The starting design was a nanobody of 113 residues, set against shikimate kinase from Alphaproteobacteria (the target sequence may be just one domain of the enzyme).

Target sequence: MCFMEAKPLANQDEMADHLINKMTRNIVLVGHMGSGKTNVGRLLAQKLELNFVDSDKVIEDVAGISIVDIFDLYGEDEFRKLELREIATLLDQRPFQIISVGGGAFVQPDCHKIIKEKGLSIWLQAAPETLVSRMSNFSSRPLLKDKDPLTVLKQLSKKRDPYFEKADLIVNTDRLELTDSTQKVMDSLDHFINQQTGSPS

Starting nanobody: DVQLVESGGGLVQPGGSLRLSCAASESISGVKTLAWYRQGPGEQRELVAVILQSEFAMYADSVKGRFTISRDNAKNMVYLLMSNLRPEDTAVYYCNREGGGPWGQGTQVTVSS

Backbone model:
């Protein structure tokens, strides 16, 4: 016997308008490579009439080279420092926006802290098998070079999922297409925001 | 067309310090990425440090904690402060835009032991 009145009644425009009017923080998408952060983020931004930004692309723009090249030339530690600076800058921008961050960012202590303080974090959760099935470009991912993707993603999941579990929201996207995944994110956002306010005003 | 001229090299003992300078012929305030490179005897030129327009800096592993890159946009200068120098830091040092134009003459750093 459940009569939750917050369920979306298939009126996406009314939900989008409600969410826009209640936005008080950046939305930050976290999760493994292949989780759909970029595609879901773009569609979500379109529906909410917000800007979408991929922090990995901002990092590449600012550095003038690819993330693979940053790792090769400067190492992971220098990449993580630049990553922190650029994510911090994005979180301070206004109006609020939807930010996709790299798979390792939410694991880094300082990035984790500022994302939790200044954003609403959403883990786009998927099983390693699902992640592999969604991936189309191995050469842009330094951790996958010359390795079995499923094995790597299982290892990363073991290391990183405990940190992703600390996100404000967790949305499982297994067996969902882009549109359904995005709708599930919007439903979760709506429910979360209504719980915090206690009333729909 | 930005010309970059390096200076400040010299002979120094291990553990010593030097400050290299790179003078630009034109404004660098809009230059996205400026870097120091070095080339040791018989070696290929390698990246040492980069400084972004935001003044954020990144360093090769071999020099982290010992070298500091900086830029002074008002003076059109890029600097490399080198500390705790080692014999393996012996090289001709060059500055350039990352992926950029013609190399200058460089400045020789020799760390004697």
């Amino acid at each position: 016997m459940c009569f939750m009145e917050a369920k979306p009644l298939a009126n996406q425009d009314e939900m989008a308008d409600h969410l826009i009017n209640k936005m008080t923080r950046n939305i930050v998408l976290v999760g493994h490579m292949g989780s759909g952060k970029t595609n879901v983020g773009r569609l979500l931004a379109q529906k909410l009439e917000l800007n979408f930004v991929d922090s990995d692309k901002v990092i590449e723009d600012v550095a003038g080279i690819s993330i693979v090249d940053i790792f090769d030339l400067y190492g992971e530690d220098e990449f993580r420092k630049l990553e922190l600076r650029e994510i911090a800058t994005l979180l301070d921008q206004r109006p609020f926006q939807i930010i996709s961050v790299g798979g390792g960012a939410f694991v880094q202590p300082d990035c984790h802290k500022i994302i939790k303080e200044k954003g609403l974090s959403i883990w786009l959760q998927a099983a390693p098998e699902t992640l592999v099935s969604r991936m189309s470009n191995f050469s842009s991912r330094p951790l996958l070079k010359d390795k079995d993707p499923l094995t790597v993603l299982k290892q990363l999941s073991k290391k990183r999922d405990p940190y992703f579990e600390k996100a404000d929201l967790i949305v499982n996207t297994d067996r969902l297409e882009l549109t359904d995944s995005t709708q599930k994110v919007m439903d979760s956002l709506d429910h979360f925001i209504n719980q915090q306010t206690g009333s729909p005003s | 067309d930005v010309q970059l001229v390096e200076s400040g090299g010299g002979l120094v003992q291990p553990g010593g310090s030097l400050r290299l300078s790179c003078a630009a012929s034109e404004s660098i305030s809009g230059v996205k990425t400026l870097a120091w490179y070095r080339q040791g005897p018989g070696e290929q030129r390698e990246l040492v440090a980069v400084i972004l327009q935001s003044e954020f800096a990144m360093y090769a592993d071999s020099v982290k904690g010992r070298f500091t890159i900086s830029r002074d946009n008002a003076k059109n200068m890029v600097y490399l402060l080198m500390s705790n120098l080692r014999p393996e830091d012996t090289a001709v040092y060059y500055c350039n835009r990352e992926g950029g134009g013609p190399w200058g003459q460089g400045t020789q750093v020799t760390v004697s032991s």

Every structure and every effect on binding described here was predicted by computation, and none was measured. Residues are numbered sequentially along each chain, without an antibody numbering scheme.

The nanobody sat against a mostly helical patch of the target. Its CDR2 placed Val50 against target Tyr74, Leu52 against Val62 and Ala63, Phe56 against Lys81, Leu82 and Arg85, and Met58 against Tyr74, Glu78 and Leu82. From the framework, Leu47 met target Leu73 and Tyr74, while Lys64 formed a salt bridge with Glu78 and a hydrogen bond to the Tyr74 backbone. In CDR3, Glu98 touched Ile65 in a target loop. Each round tested a swap in the parent sequence, meaning the best design so far.

## Round 1: F56N

The binder's Phe56, which lay against target Lys81, Leu82 and Arg85, became asparagine. The predicted consequence of F56N was weaker binding. No reliable pose emerged, so the new contacts were unknown. A short, polar amide probably could not replace a ring covering leucine and the aliphatic stems of lysine and arginine. The parent was kept.

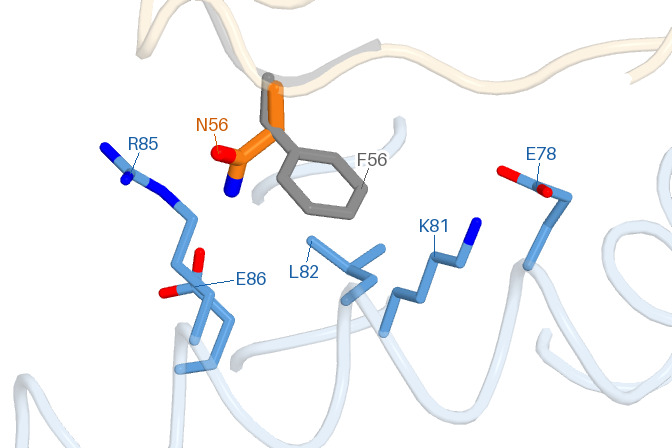
F56N is laid onto the earlier pose near target Lys81, Leu82 and Arg85, with the old side chain gray, the new one orange and target residues blue. Only one of the repeated predictions is pictured each time, with dashes for its possible hydrogen bonds; only those that persist from model to model count as bonds in the text.

## Round 2: F56Y

F56Y added a hydroxyl to the same ring, again facing target Lys81, Leu82 and Arg85. Relative to the parent sequence, predicted binding deteriorated. The variant could not be placed with confidence and was dropped. Aromatic character alone seemed insufficient, perhaps because the hydroxyl lacked room or a hydrogen-bonding partner.

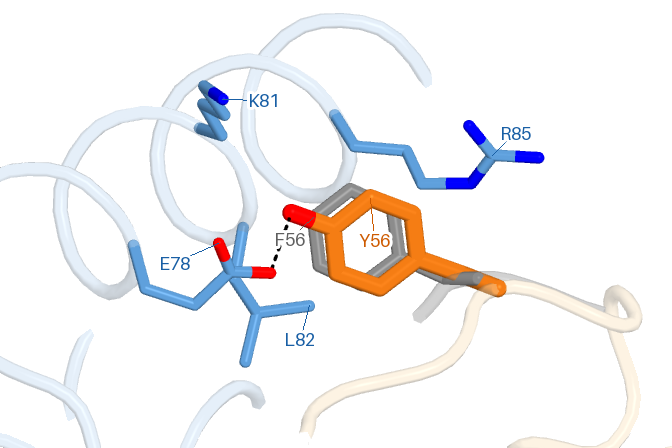
F56Y is shown with target Glu78, Lys81, Leu82 and Arg85.

## Round 3: F56Q

Glutamine next replaced the binder's Phe56 over target Lys81, Leu82 and Arg85. In the model, this swap seemed unfavorable to binding, and the pose was uncertain. Glutamine reaches farther than asparagine, but presumably also lacked the broad nonpolar face this site preferred. Phenylalanine stayed.

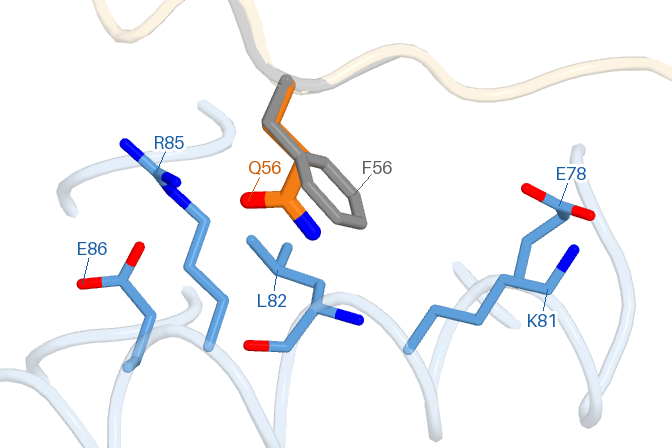
F56Q is laid onto the earlier pose beside target Lys81, Leu82 and Arg85.

## Round 4: G99P

Gly99, in the binder's CDR3, had no steady contact with the target and was changed to proline. Computed against the parent, the outcome was positive for binding. Pro99 made no steady contact either, so the contacts did not explain the gain. Proline restricts the backbone and may have steadied the loop carrying Glu98. G99P was carried forward.

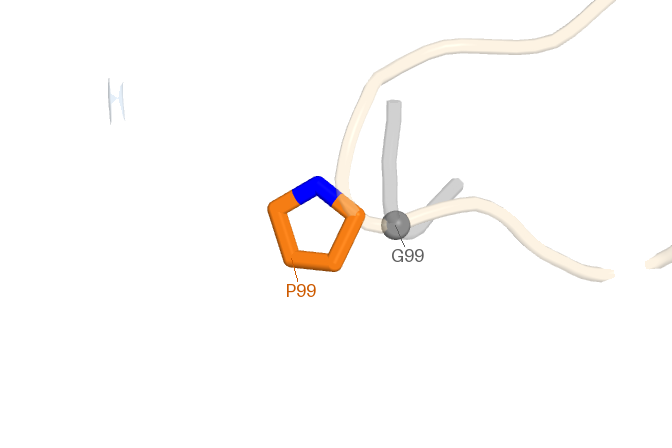
G99P is shown with no target residue close enough to draw.

## Round 5: M58Y

The binder's Met58, nestled among target Tyr74, Glu78 and Leu82, became tyrosine. The predicted effect was a large loss of binding, and no dependable pose remained. Methionine can bend to fit between neighbors, whereas a wide, rigid ring may have crowded them. The swap was discarded.

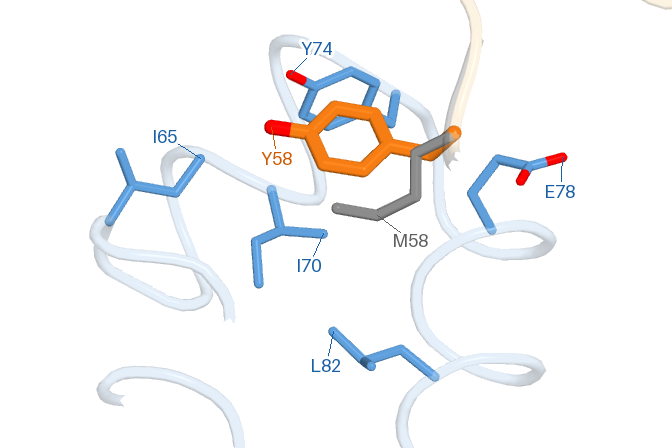
M58Y is laid onto the earlier pose among target Tyr74, Glu78 and Leu82.

## Round 6: L52F

L52F enlarged a binder leucine that, in the current parent, touched target Val62, Ala63 and Leu82. Predicted binding fell far below the parent's, with the complex left unresolved. Both side chains are hydrophobic, so size or shape was the likelier problem. Leu52 was retained.

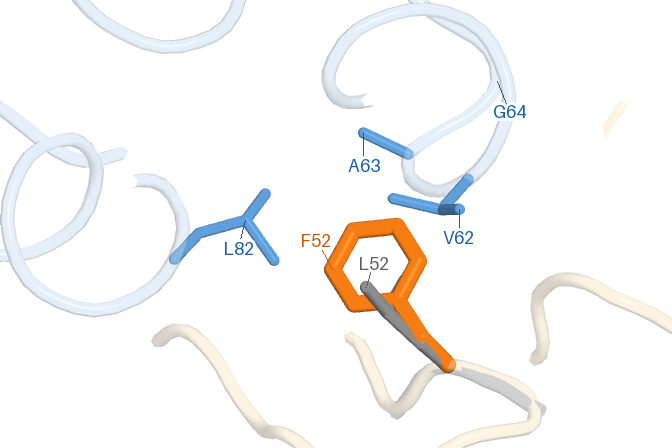
L52F is laid onto the earlier pose near target Val62, Ala63 and Leu82.

## Round 7: T33I

Thr33, in the binder's CDR1, only grazed target Val62 and Ala63, and it was swapped for isoleucine. This appeared strongly unfavorable to predicted binding, and the model found no convincing placement. The light contact had perhaps concealed a tight space with no room for a longer branch. The parent stood.

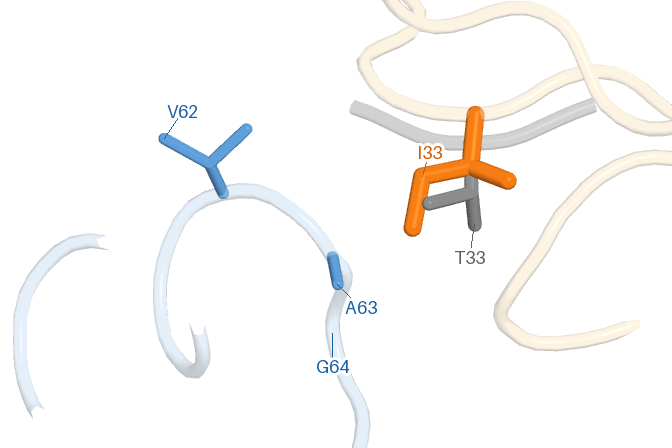
T33I is shown beside target Val62, Ala63 and Gly64.

## Round 8: V50I

V50I added a methylene group to the binder valine resting on target Tyr74. The computed outcome was sharply negative for binding, with no trustworthy pose. Valine may already have filled the space against the ring, so that even a small addition disturbed the fit. Val50 stayed.

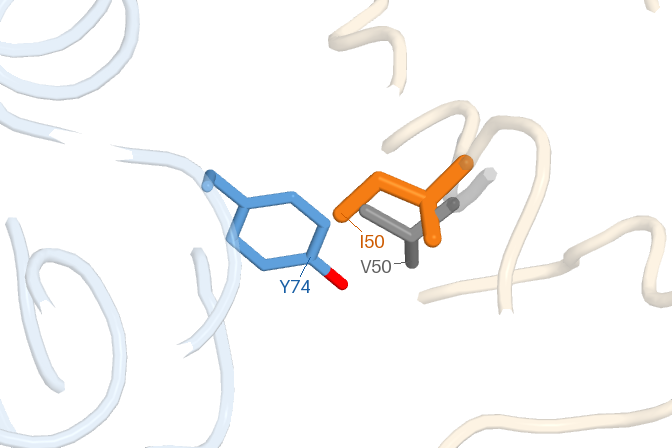
V50I is shown next to target Tyr74.

## Round 9: F56L

Leucine took the place of the binder's Phe56 against target Lys81, Leu82 and Arg85. Binding was predicted to worsen greatly, and the variant's position was uncertain. Hydrophobicity alone seemed insufficient too: taken together, the swaps here suggested a need for a flat ring without a polar tip. F56L was set aside.

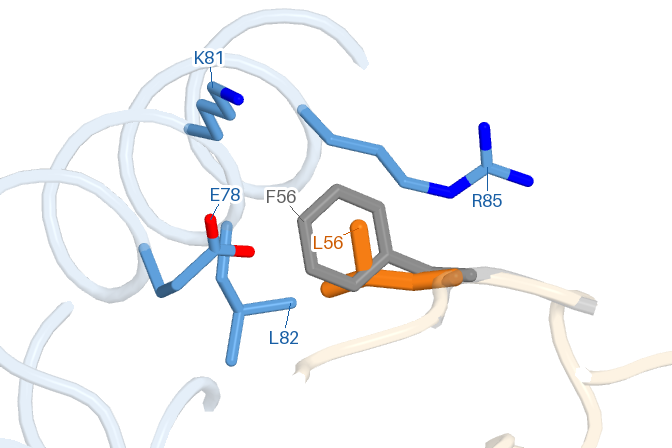
F56L is laid onto the earlier pose near target Lys81, Leu82 and Arg85.

## Round 10: S29A

S29A removed the hydroxyl from a CDR1 serine that had no persistent target contact. Relative to the parent, predicted binding improved. Ala29 also stayed clear of the target, leaving the gain unexplained by contacts, though a change in loop conformation was possible. S29A joined G99P in the parent sequence.

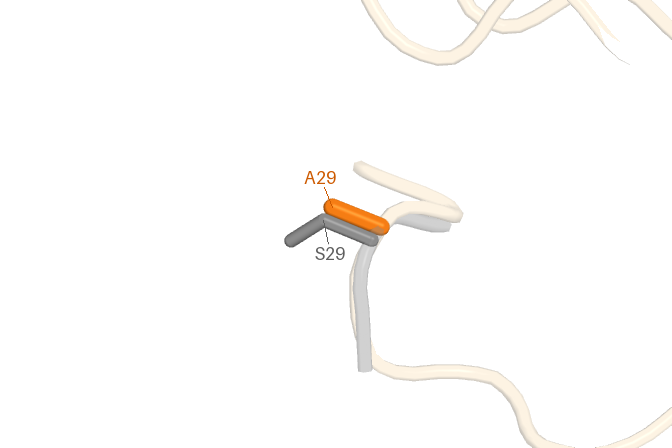
S29A is shown with no target residue near enough to appear.

## Round 11: E98Q

The binder's Glu98, which now touched target Ile65 and hydrogen-bonded to Tyr74, became glutamine. The swap seemed favorable to binding in the prediction. Gln98 kept both interactions, lay more fully against Tyr74, and added a hydrogen bond to the backbone of target Ala63. An amide can donate to a backbone carbonyl, which a charged carboxylate cannot, and it costs less to bury beside nonpolar groups. Either could have contributed, and E98Q was carried forward.

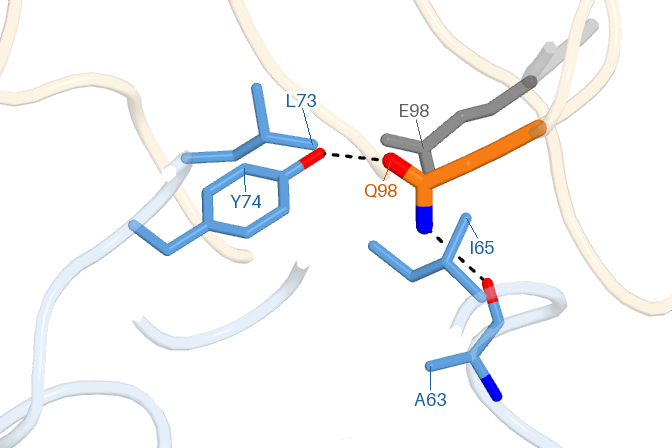
E98Q is shown with target Ala63, Ile65, Leu73 and Tyr74.

## Round 12: T33A

The binder's Thr33, by now resting against target Ala63, was shortened to alanine. Computed binding was about level with the parent's. Ala33 merely brushed target Val62 and Ala63. Alongside T33I, this suggested that the threonine hydroxyl was dispensable and that added bulk had been the problem. With no clear gain, Thr33 remained.

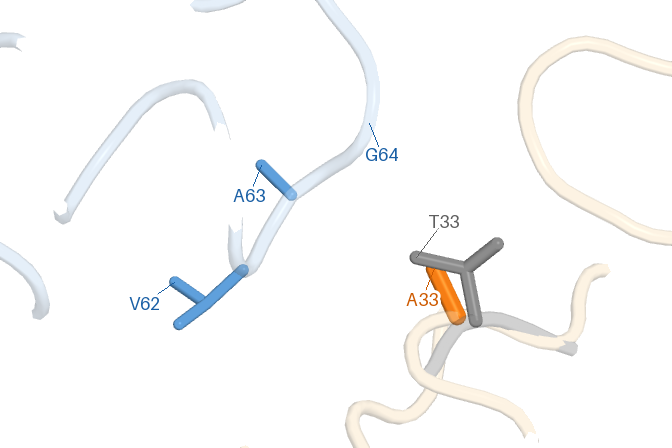
T33A is shown near target Val62, Ala63 and Gly64.

## Round 13: E55G

Glu55, a CDR2 residue without a steady target contact, became glycine. Predicted binding held roughly steady. Gly55 made no lasting contact, and elsewhere the binder's Lys64 lost its hydrogen bond to the target Tyr74 backbone. Neither that bond nor the glutamate side chain appeared essential. The parent was unchanged.

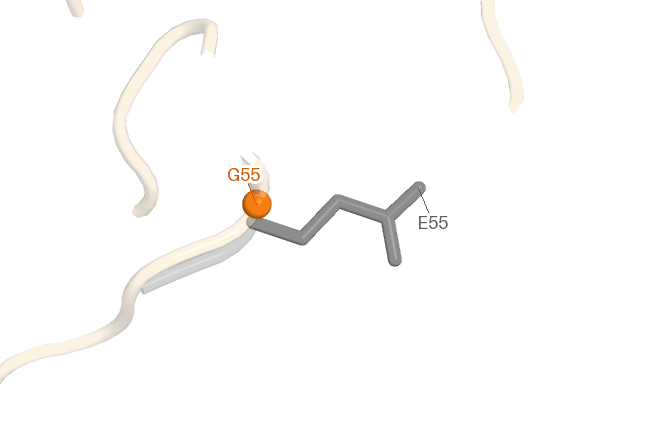
E55G is shown with no target residue within drawing range.

## Round 14: F56Q

F56Q was tried again in the updated parent, where Phe56 still covered target Lys81, Leu82 and Arg85. Predicted binding deteriorated, this time by a wide margin, and again no credible pose emerged. The gains elsewhere apparently could not compensate for losing the ring, so it was kept.

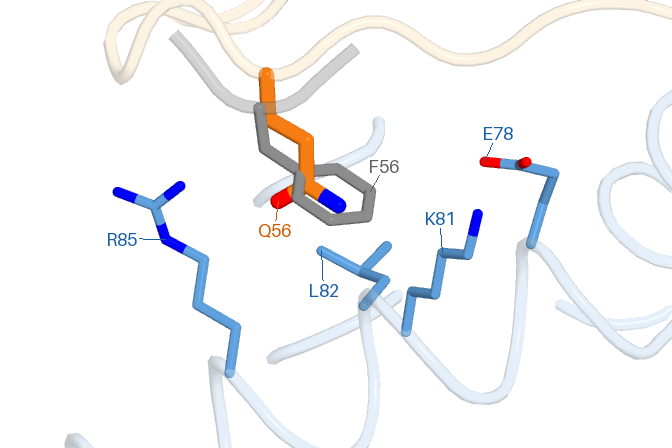
F56Q is shown with target Glu78, Lys81, Leu82 and Arg85.

## Round 15: V31I

V31I lengthened a CDR1 valine that had no consistent contact with the target. It seemed inconsequential for predicted binding. Ile31 made no steady contact either, which probably explained why extra bulk was tolerated here. The swap was not adopted.

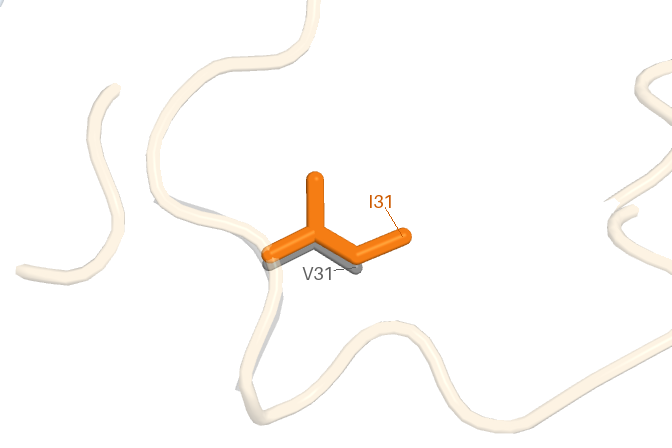
V31I is shown with no target residue close enough to include.

## The final design

The best design was S29A/E98Q/G99P. Its predicted binding was far better than the starting design's, although the modelled interface was only moderately confident.

Final nanobody: DVQLVESGGGLVQPGGSLRLSCAASESIAGVKTLAWYRQGPGEQRELVAVILQSEFAMYADSVKGRFTISRDNAKNMVYLLMSNLRPEDTAVYYCNRQPGGPWGQGTQVTVSS

Beyond the original hydrophobic patch and the Gln98 contacts, the final model showed binder Lys32 in a salt bridge with target Asp61, and binder Ser54 hydrogen-bonded to Arg85. Neither position was tested.

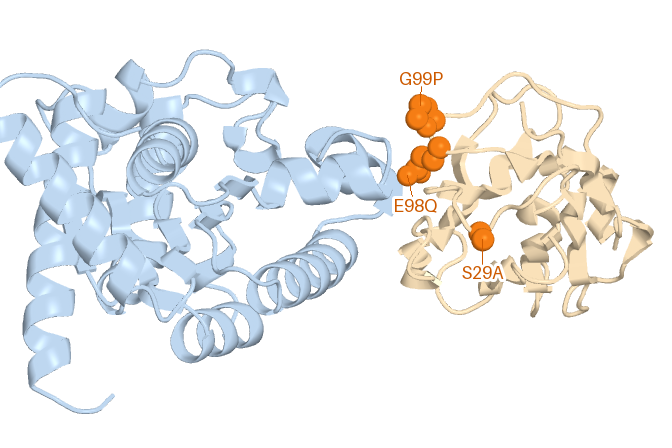
The whole final complex is shown with the target pale blue, the binder pale orange and the side chains that differ from the start as orange spheres.

## What this target wants

The predictions favored a closely fitted hydrophobic CDR2: phenylalanine at 56 over target Lys81, Leu82 and Arg85, flexible methionine at 58 between Tyr74 and Leu82, and compact aliphatic residues at 50 and 52 against Tyr74 and Val62. Framework Leu47 and Lys64 completed the surface around target Tyr74 and Glu78, though neither was varied.

They also favored a neutral amide at binder position 98, bonding to target Ala63 and Tyr74, and a small residue at 33. Away from the contacts, Pro99 and Ala29 helped for less certain reasons. The changes to avoid, by these predictions, were added bulk at 33, 50, 52 or 58, and polar, aliphatic or hydroxylated replacements for Phe56.